Scientist: What surface does this minibinder cover? Its target is a structural protein from Sutterella, or possibly one domain of it.

The target sequence is: MTARGIRNNNPGNLRHGEAWLGLAPVQDDQNFCTFTEMHFGVRALLKTLRTYVEKRGCDTVRKIITRWAPENENDTDSYVLHVATACRRDPDEVLNFEADPLLYLDIAKAIARHECGVDAEAITDDAWEVGLKEAGL

The 76-residue starting binder is: GLSEEVQRELQEKLDALAAEFDPETAQYIREFFEDGLAYSLESNPGDPAAVTRYALQKLVLLREIGEKGAALKARQ

Colleague: It covers a helical face and the loops beside it. The binder's second helix lies against the target's positively charged Arg43, Lys47, Lys55, Arg56 and Arg67, and both its second and third helices meet the target loop from His16 to Leu21. All structures and binding effects here are computed predictions, not experimental findings.

Scientist: Does the Tyr54→Ala mutant retain less affinity than the starting binder?

Colleague: No, it is predicted to hold more, and it becomes the working design. Tyr54, on the third helix, lies against the target's Gly17, Glu18, Ala19 and Leu23, while alanine touches only Glu18 and Ala19. Elsewhere, binder Leu61 reaches target Arg15, and binder Glu31 stops packing against target Arg67. Removing the bulky ring may let the helix settle more comfortably on the loop.

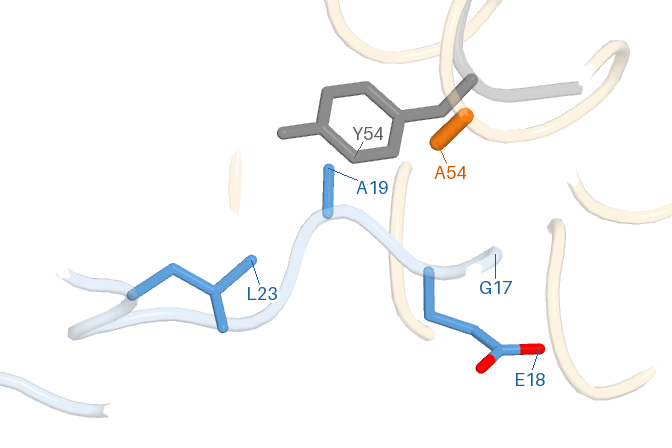
Tyr54→Ala, with the old side chain gray, the new one orange, and target Gly17, Glu18, Ala19 and Leu23 blue. Here and below, any dashes link polar atoms that lie close in one sampled model; some don't hold up in repeat predictions, and the text doesn't count them.

Scientist: Does Lys58→Arg represent an improvement in binding?

Colleague: No, a large predicted regression. Lysine, one turn further along, rests on target Gly17 and Glu18 and forms a salt bridge with the latter. Arginine keeps the bridge and adds a hydrogen bond to the target's His16 backbone, but both it and binder Tyr39 lose their packing against Glu18. Its broader tip probably disturbs the fit despite carrying the same charge.

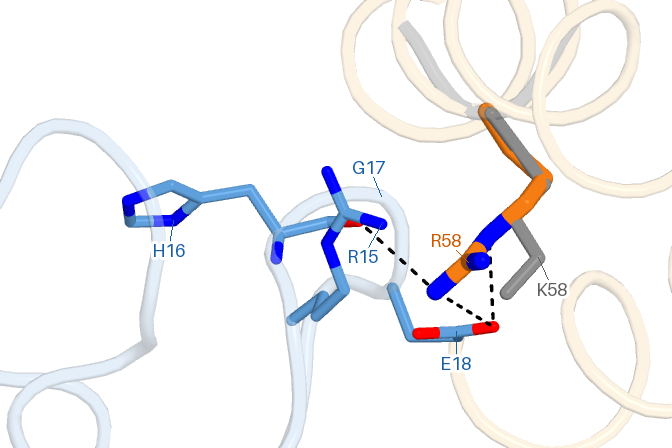
Lys58→Arg beside target Arg15, His16, Gly17 and Glu18.

Scientist: What happens to binding with Asp35→Trp + Ala50→Phe?

Colleague: It is predicted to fall sharply. In the working design, Asp35 on the second helix touches target Thr51 and pairs with Lys55 and Arg56, while Ala50 on the third grazes target Ala19. The mutant cannot be placed reliably, so its contacts are unknown. Lost charge pairing and crowding by large rings are both plausible, and neither mutation can be blamed alone.

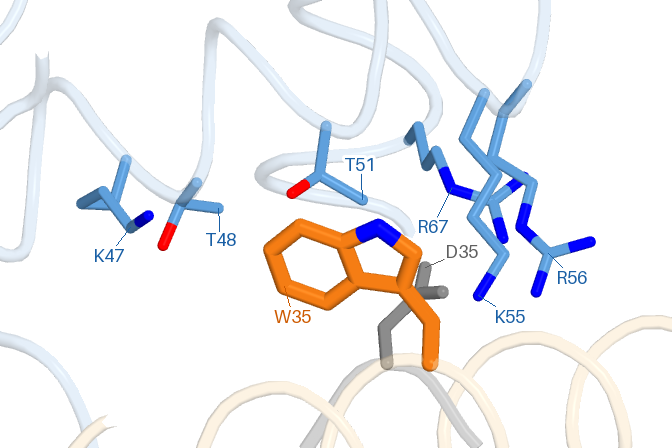
Asp35→Trp laid onto the earlier design's pose, near target Thr51, Lys55 and Arg56.

Scientist: Would Ala54→Asn be a step backward for this binder?

Colleague: Yes, modelled binding worsens greatly. Asparagine keeps alanine's contacts with target Glu18 and Ala19 and adds Gly17, and binder Ser43 gains a hydrogen bond to the Ala19 backbone. Those gains don't explain the drop. One possibility is that the polar amide sheds water without finding a hydrogen-bond partner of its own.

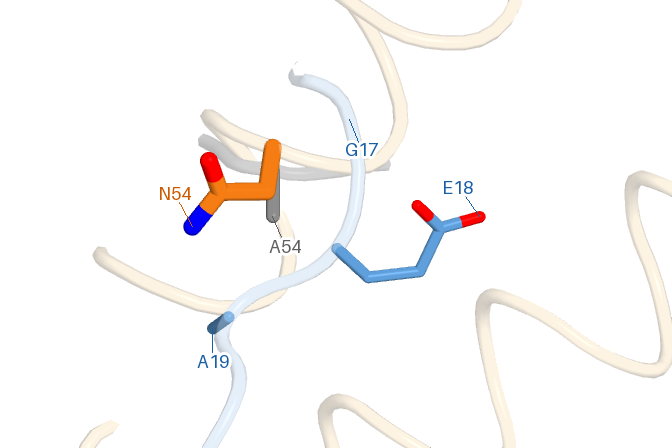
Ala54→Asn with target Gly17, Glu18 and Ala19.

Scientist: Does Tyr39→Arg retain less affinity than the working design?

Colleague: No, predicted affinity is about the same, so tyrosine stays. From the second helix, it lies against target Glu18, Trp20 and Thr51, hydrogen-bonding to the threonine. Arginine preserves that bond and the Trp20 contact, forms a salt bridge with Glu18, and reaches target Lys47 and Thr48. Binder Ser43 loses its bond to the target's Leu21 backbone, so gains and losses may cancel.

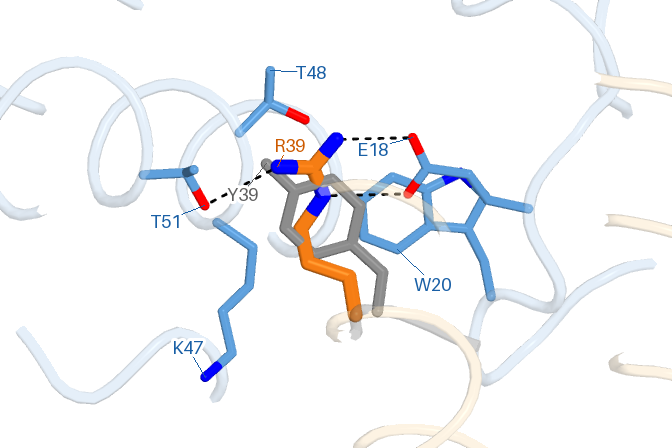
Tyr39→Arg among target Glu18, Trp20, Lys47, Thr48 and Thr51.

Scientist: Is Ala50→Ile an improvement?

Colleague: No, computed binding is neither better nor worse. Isoleucine sits against target Ala19, which alanine only brushes, and binder Tyr39 picks up target Lys47. The extra contact seems worth little, and the mutation is not kept.

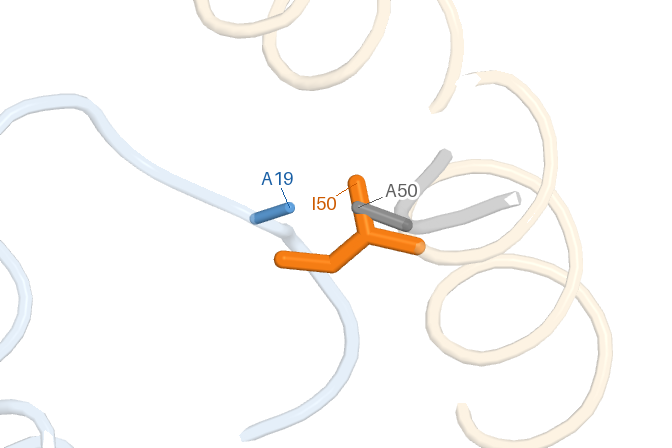
Ala50→Ile next to target Ala19.

Scientist: What happens to binding in the Phe32→Glu mutant?

Colleague: It is expected to go up, and Glu32 joins the working design. Phenylalanine on the second helix leans on target Arg67, whereas glutamate forms a salt bridge with it. Binder Tyr28 now lies against that arginine too, and binder Ile65 meets target Glu71. An acid probably suits this positive patch better, especially with a neighboring ring supplying the packing.

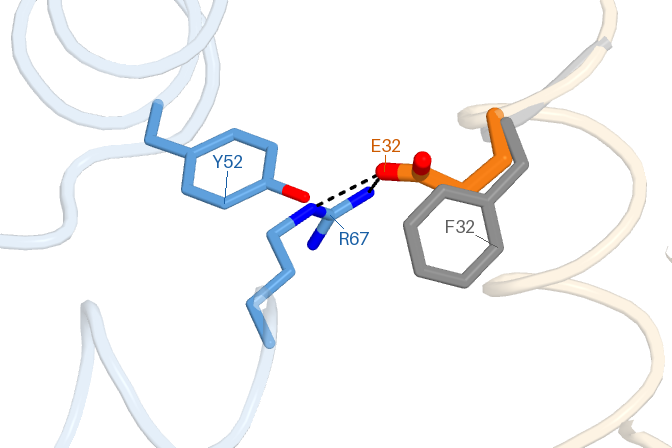
Phe32→Glu with target Tyr52 and Arg67.

Scientist: Would Ala54→Glu be a step backward?

Colleague: Yes, predicted binding is far worse. Alanine rests on target Glu18 and Ala19, but no dependable arrangement emerges for the mutant. I infer that a carboxylate pressed against this loop would lose its surrounding water and could also be repelled by Glu18.

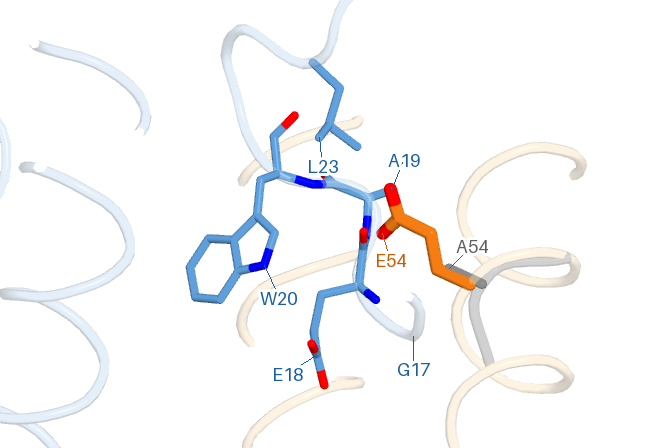
Ala54→Glu laid onto the earlier design's pose, near target Gly17, Glu18, Ala19 and Trp20.

Scientist: Does Glu34→Asp + Tyr39→Phe retain less affinity?

Colleague: No, it is modelled to retain about as much, and neither mutation is kept. Glu34, on the second helix, pairs with target Lys55 and Arg56, while the shorter aspartate hardly reaches Arg56. Phenylalanine gives up the hydrogen bond to target Thr51 but extends the ring's contacts to Lys47 and Thr48. Binder Lys68 also gains a salt bridge to target Glu71, which may help offset the losses.

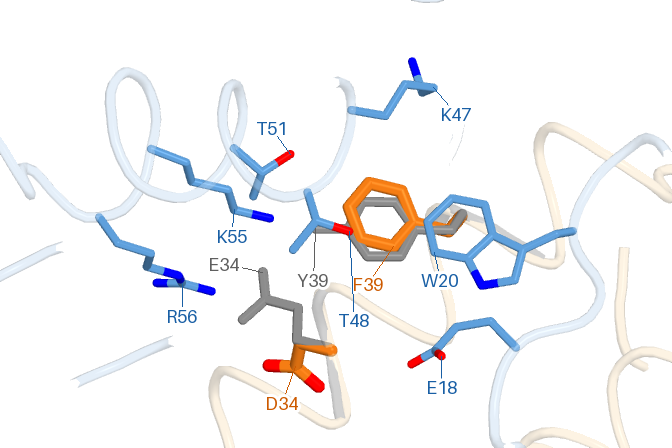
Glu34→Asp + Tyr39→Phe with target Glu18, Trp20, Thr51, Lys55 and Arg56.

Scientist: Does Glu42→Asp improve binding?

Colleague: No, the prediction is essentially unchanged, so glutamate remains. Late in the second helix, it pairs with target Lys47, and aspartate pairs with both Lys47 and Arg43. Either acid appears adequate, and the added bridge brings no evident benefit.

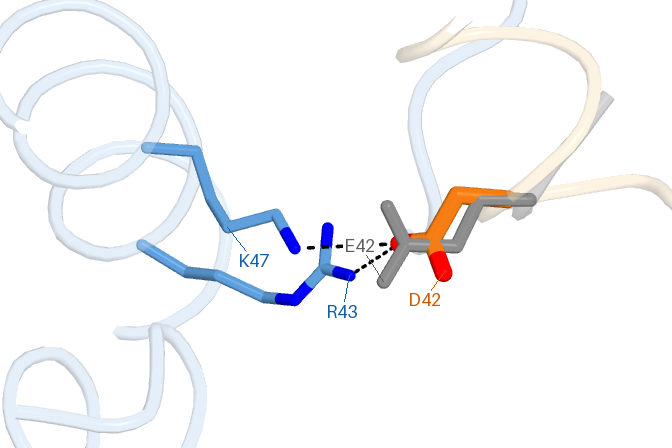
Glu42→Asp beside target Arg43 and Lys47.

Scientist: What happens with Glu64→Asp + Gln76→Arg?

Colleague: Predicted binding stays put, as does the working design. On the third helix, Glu64's salt bridge to target Arg15 gives way to an aspartate near the similarly charged target Glu71. At the binder's tail, Gln76 hydrogen-bonds to target Glu73, whereas arginine finds no lasting partner. Both changes look unfavorable, so these contacts may contribute little.

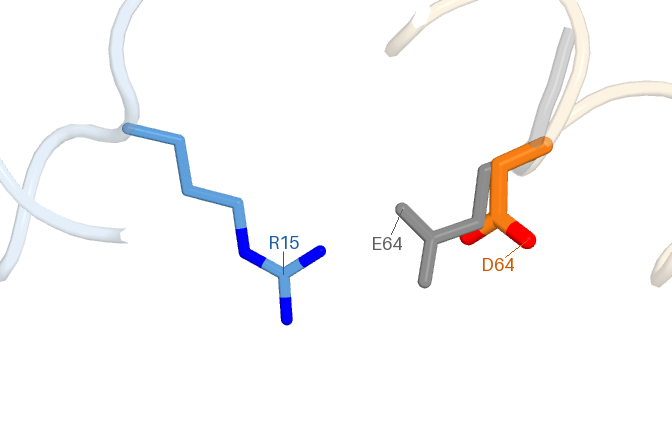
Glu64→Asp with target Arg15.

Scientist: Would Ala54→Leu set the binder back?

Colleague: No, the prediction is more like standing still, and alanine stays. Leucine adds target Gly17 to the Glu18 and Ala19 contacts. Binder Asn44 also settles against Ala19, and binder Lys68 pairs with target Glu71. Leucine and asparagine are similar in size and touch the same residues, so their different outcomes suggest that polarity matters here.

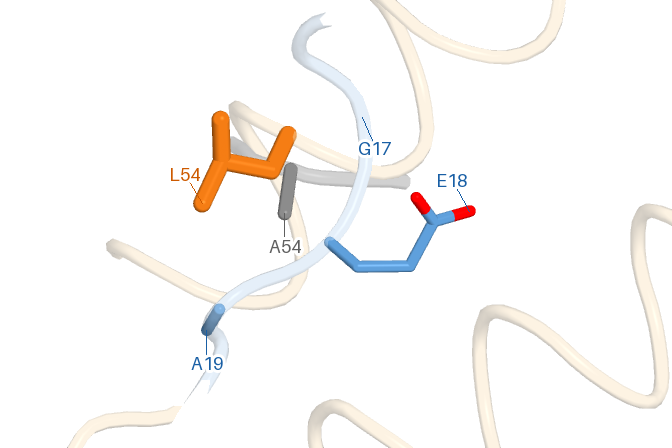
Ala54→Leu beside target Gly17, Glu18 and Ala19.

Scientist: Does the Tyr39→His mutant hold less affinity than the working design?

Colleague: No, computed affinity is similar, and it is not adopted. Histidine hydrogen-bonds to target Glu18 as well as Thr51, and still lies against Glu18 and Trp20. Binder Tyr28 gains contacts with target Pro70 and the Arg67 backbone, and binder Gln57 with target His16, while binder Lys58 loses its packing on Glu18. The exchange appears even.

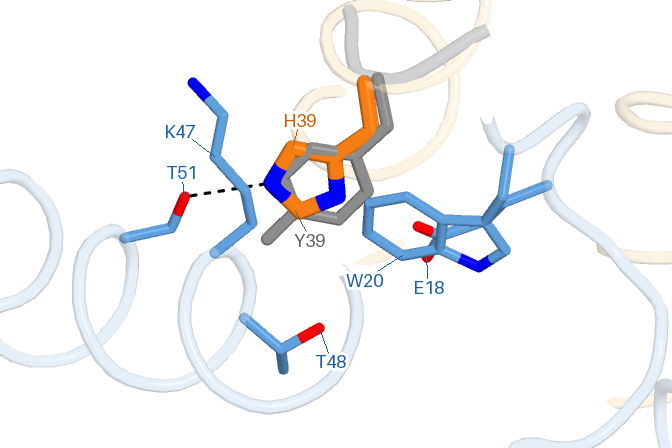
Tyr39→His among target Glu18, Trp20 and Thr51.

Scientist: Is Tyr39→Phe an improvement on its own?

Colleague: No, modelled binding is neither stronger nor weaker, so tyrosine remains. The ring still touches target Glu18, Trp20 and Thr51 and adds Lys47 and Thr48, while binder Asn44 packs against target Ala19. Tyrosine's hydrogen bond to Thr51 therefore looks dispensable.

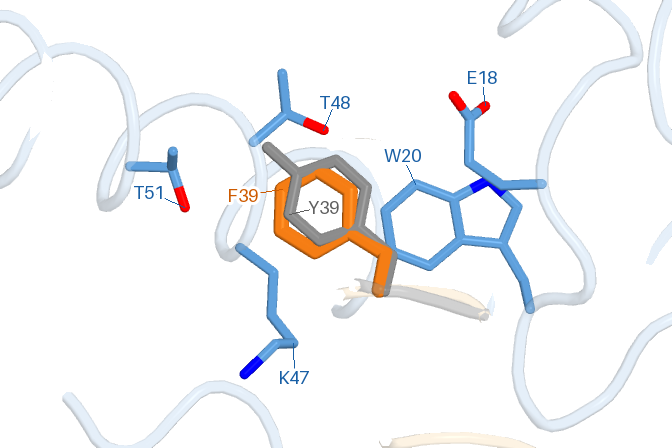
Tyr39→Phe with target Glu18, Trp20, Lys47, Thr48 and Thr51.

Scientist: What does Glu64→Tyr do to binding?

Colleague: Binding is expected to stay level, and the mutation is left out. The salt bridge to target Arg15 disappears, and tyrosine merely skims target Glu71. This again suggests that the bridge carries little weight, as is common when water competes for the charges.

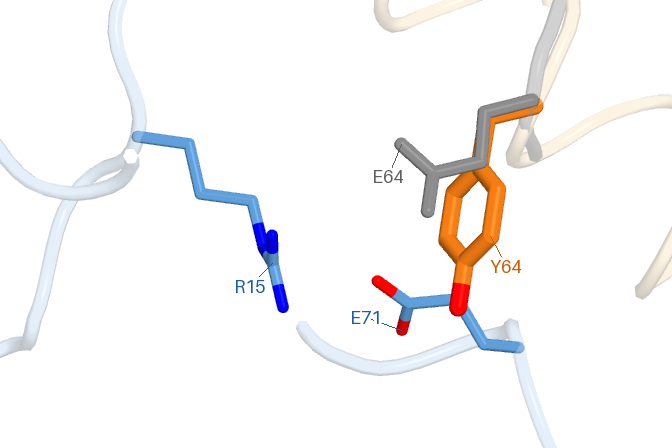
Glu64→Tyr near target Arg15 and Glu71.

Scientist: Would Glu4→Pro + Tyr39→His be a step backward?

Colleague: No, predicted binding hardly moves, and neither is carried forward. Position 4, on the binder's first helix, has no persistent contact with the target as either residue. Histidine keeps tyrosine's partners and adds a hydrogen bond to target Glu18, while binder Lys58 again loses its packing there.

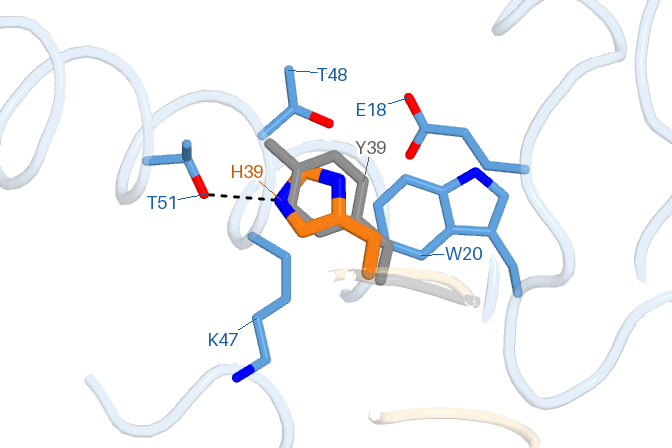
Tyr39→His beside target Glu18, Trp20, Lys47 and Thr51.

Scientist: Does Tyr39→Ile retain less affinity?

Colleague: No, about the same is predicted, and the working design stands. Isoleucine touches target Glu18 and Trp20 but not Thr51. Binder Ser43 loses its bond to target Leu21, and binder Ile65 leaves target Glu71, while binder Asp35 gains packing against target Lys55. Contact with Glu18 and Trp20, shared by every residue tried here, may be enough.

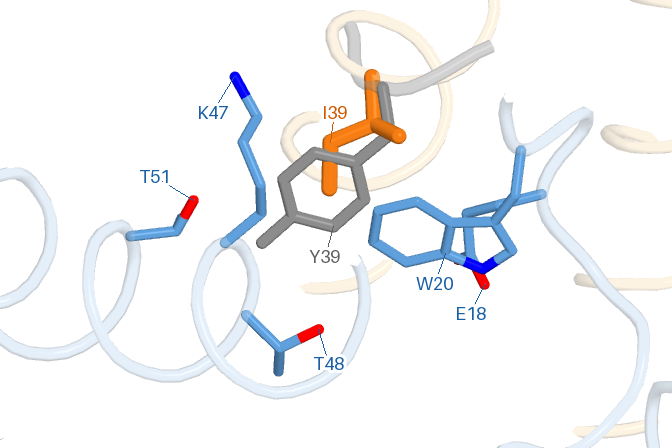
Tyr39→Ile among target Glu18, Trp20 and Thr51.

Scientist: Does Ser43→Asp + Gly69→Val represent an improvement?

Colleague: Yes, a predicted improvement, and both enter the working design. At the end of the second helix, aspartate keeps serine's contacts with target Trp20 and Leu21, including the backbone hydrogen bond, and adds a salt bridge to the target's Arg43. On the third helix, valine rests on target Pro70, where glycine has no stable contact, and binder Leu72 gains target Glu71 and Asn72. Charge pairing, nonpolar packing or a less flexible helix could each help, but the two mutations' shares cannot be separated.

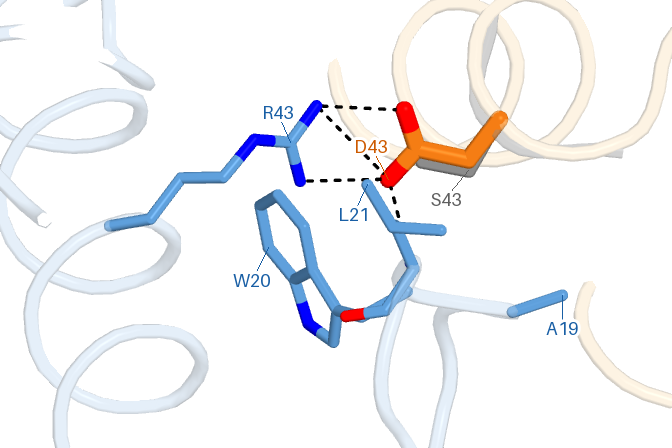
Ser43→Asp with target Ala19, Trp20, Leu21 and Arg43.

Scientist: What happens to binding with Gln57→Arg?

Colleague: It is predicted to stay put, so glutamine remains. From the third helix, glutamine only brushes target His16 and Gly17. Arginine lies against both and hydrogen-bonds to the target's Gln30 backbone. The cost of immobilizing a long side chain may offset those contacts.

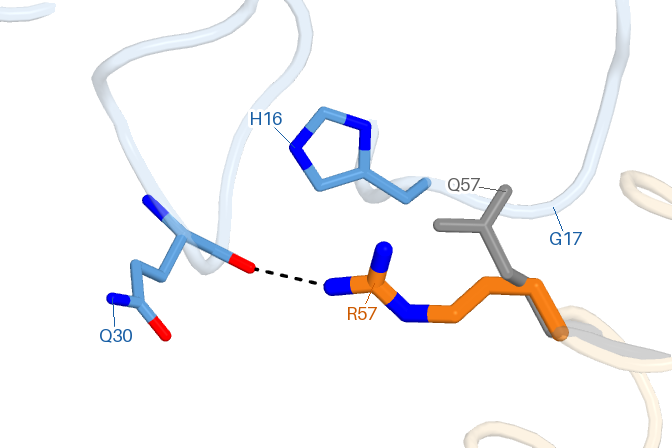
Gln57→Arg near target His16, Gly17 and Gln30.

Scientist: Which design ranks best overall?

Colleague: The one carrying Phe32→Glu + Ser43→Asp + Tyr54→Ala + Gly69→Val. Its predicted binding is far better than the starting binder's, and its interface is modelled with confidence.

Its sequence is: GLSEEVQRELQEKLDALAAEFDPETAQYIREEFEDGLAYSLEDNPGDPAAVTRAALQKLVLLREIGEKVAALKARQ

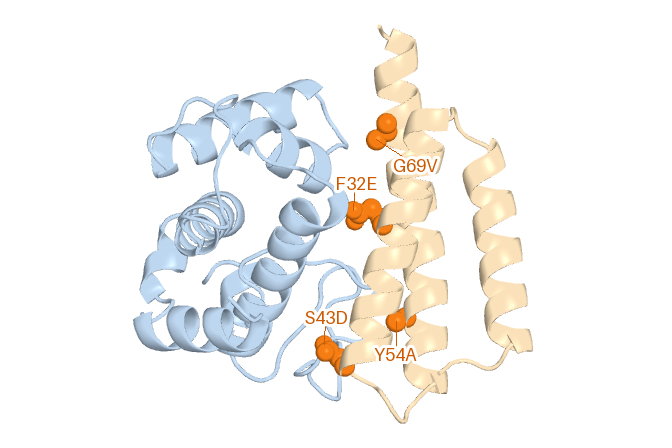
The whole final complex, with the target pale blue, the binder pale orange, and side chains that differ from the start as orange spheres.

Scientist: So what does this target want from a binder?

Colleague: The predictions favor an acidic second helix facing the target's lysines and arginines. Binder Glu31, Glu34 and Asp35 serve the patch around target Lys55 and Arg56, binder Glu32 pairs with target Arg67, and either acid at binder position 42 meets target Lys47. Binder Asp43 and Val69 are favored together, one reaching target Arg43 and the other covering target Pro70.

Against the target loop around Glu18, they favor lysine at binder position 58 and a small or medium nonpolar residue, alanine or leucine, at 54. Binder position 39 accepts varied side chains that reach target Glu18 and Trp20, and the changes tried at binder positions 57, 64 and 76 make little difference.

In the binder, they argue against asparagine, glutamate or, less strongly, tyrosine at 54, arginine at 58, and large rings at 35 and 50 together. Extra contacts often leave predicted binding unchanged, so choose each side chain for how its charge, polarity and shape suit the patch it faces.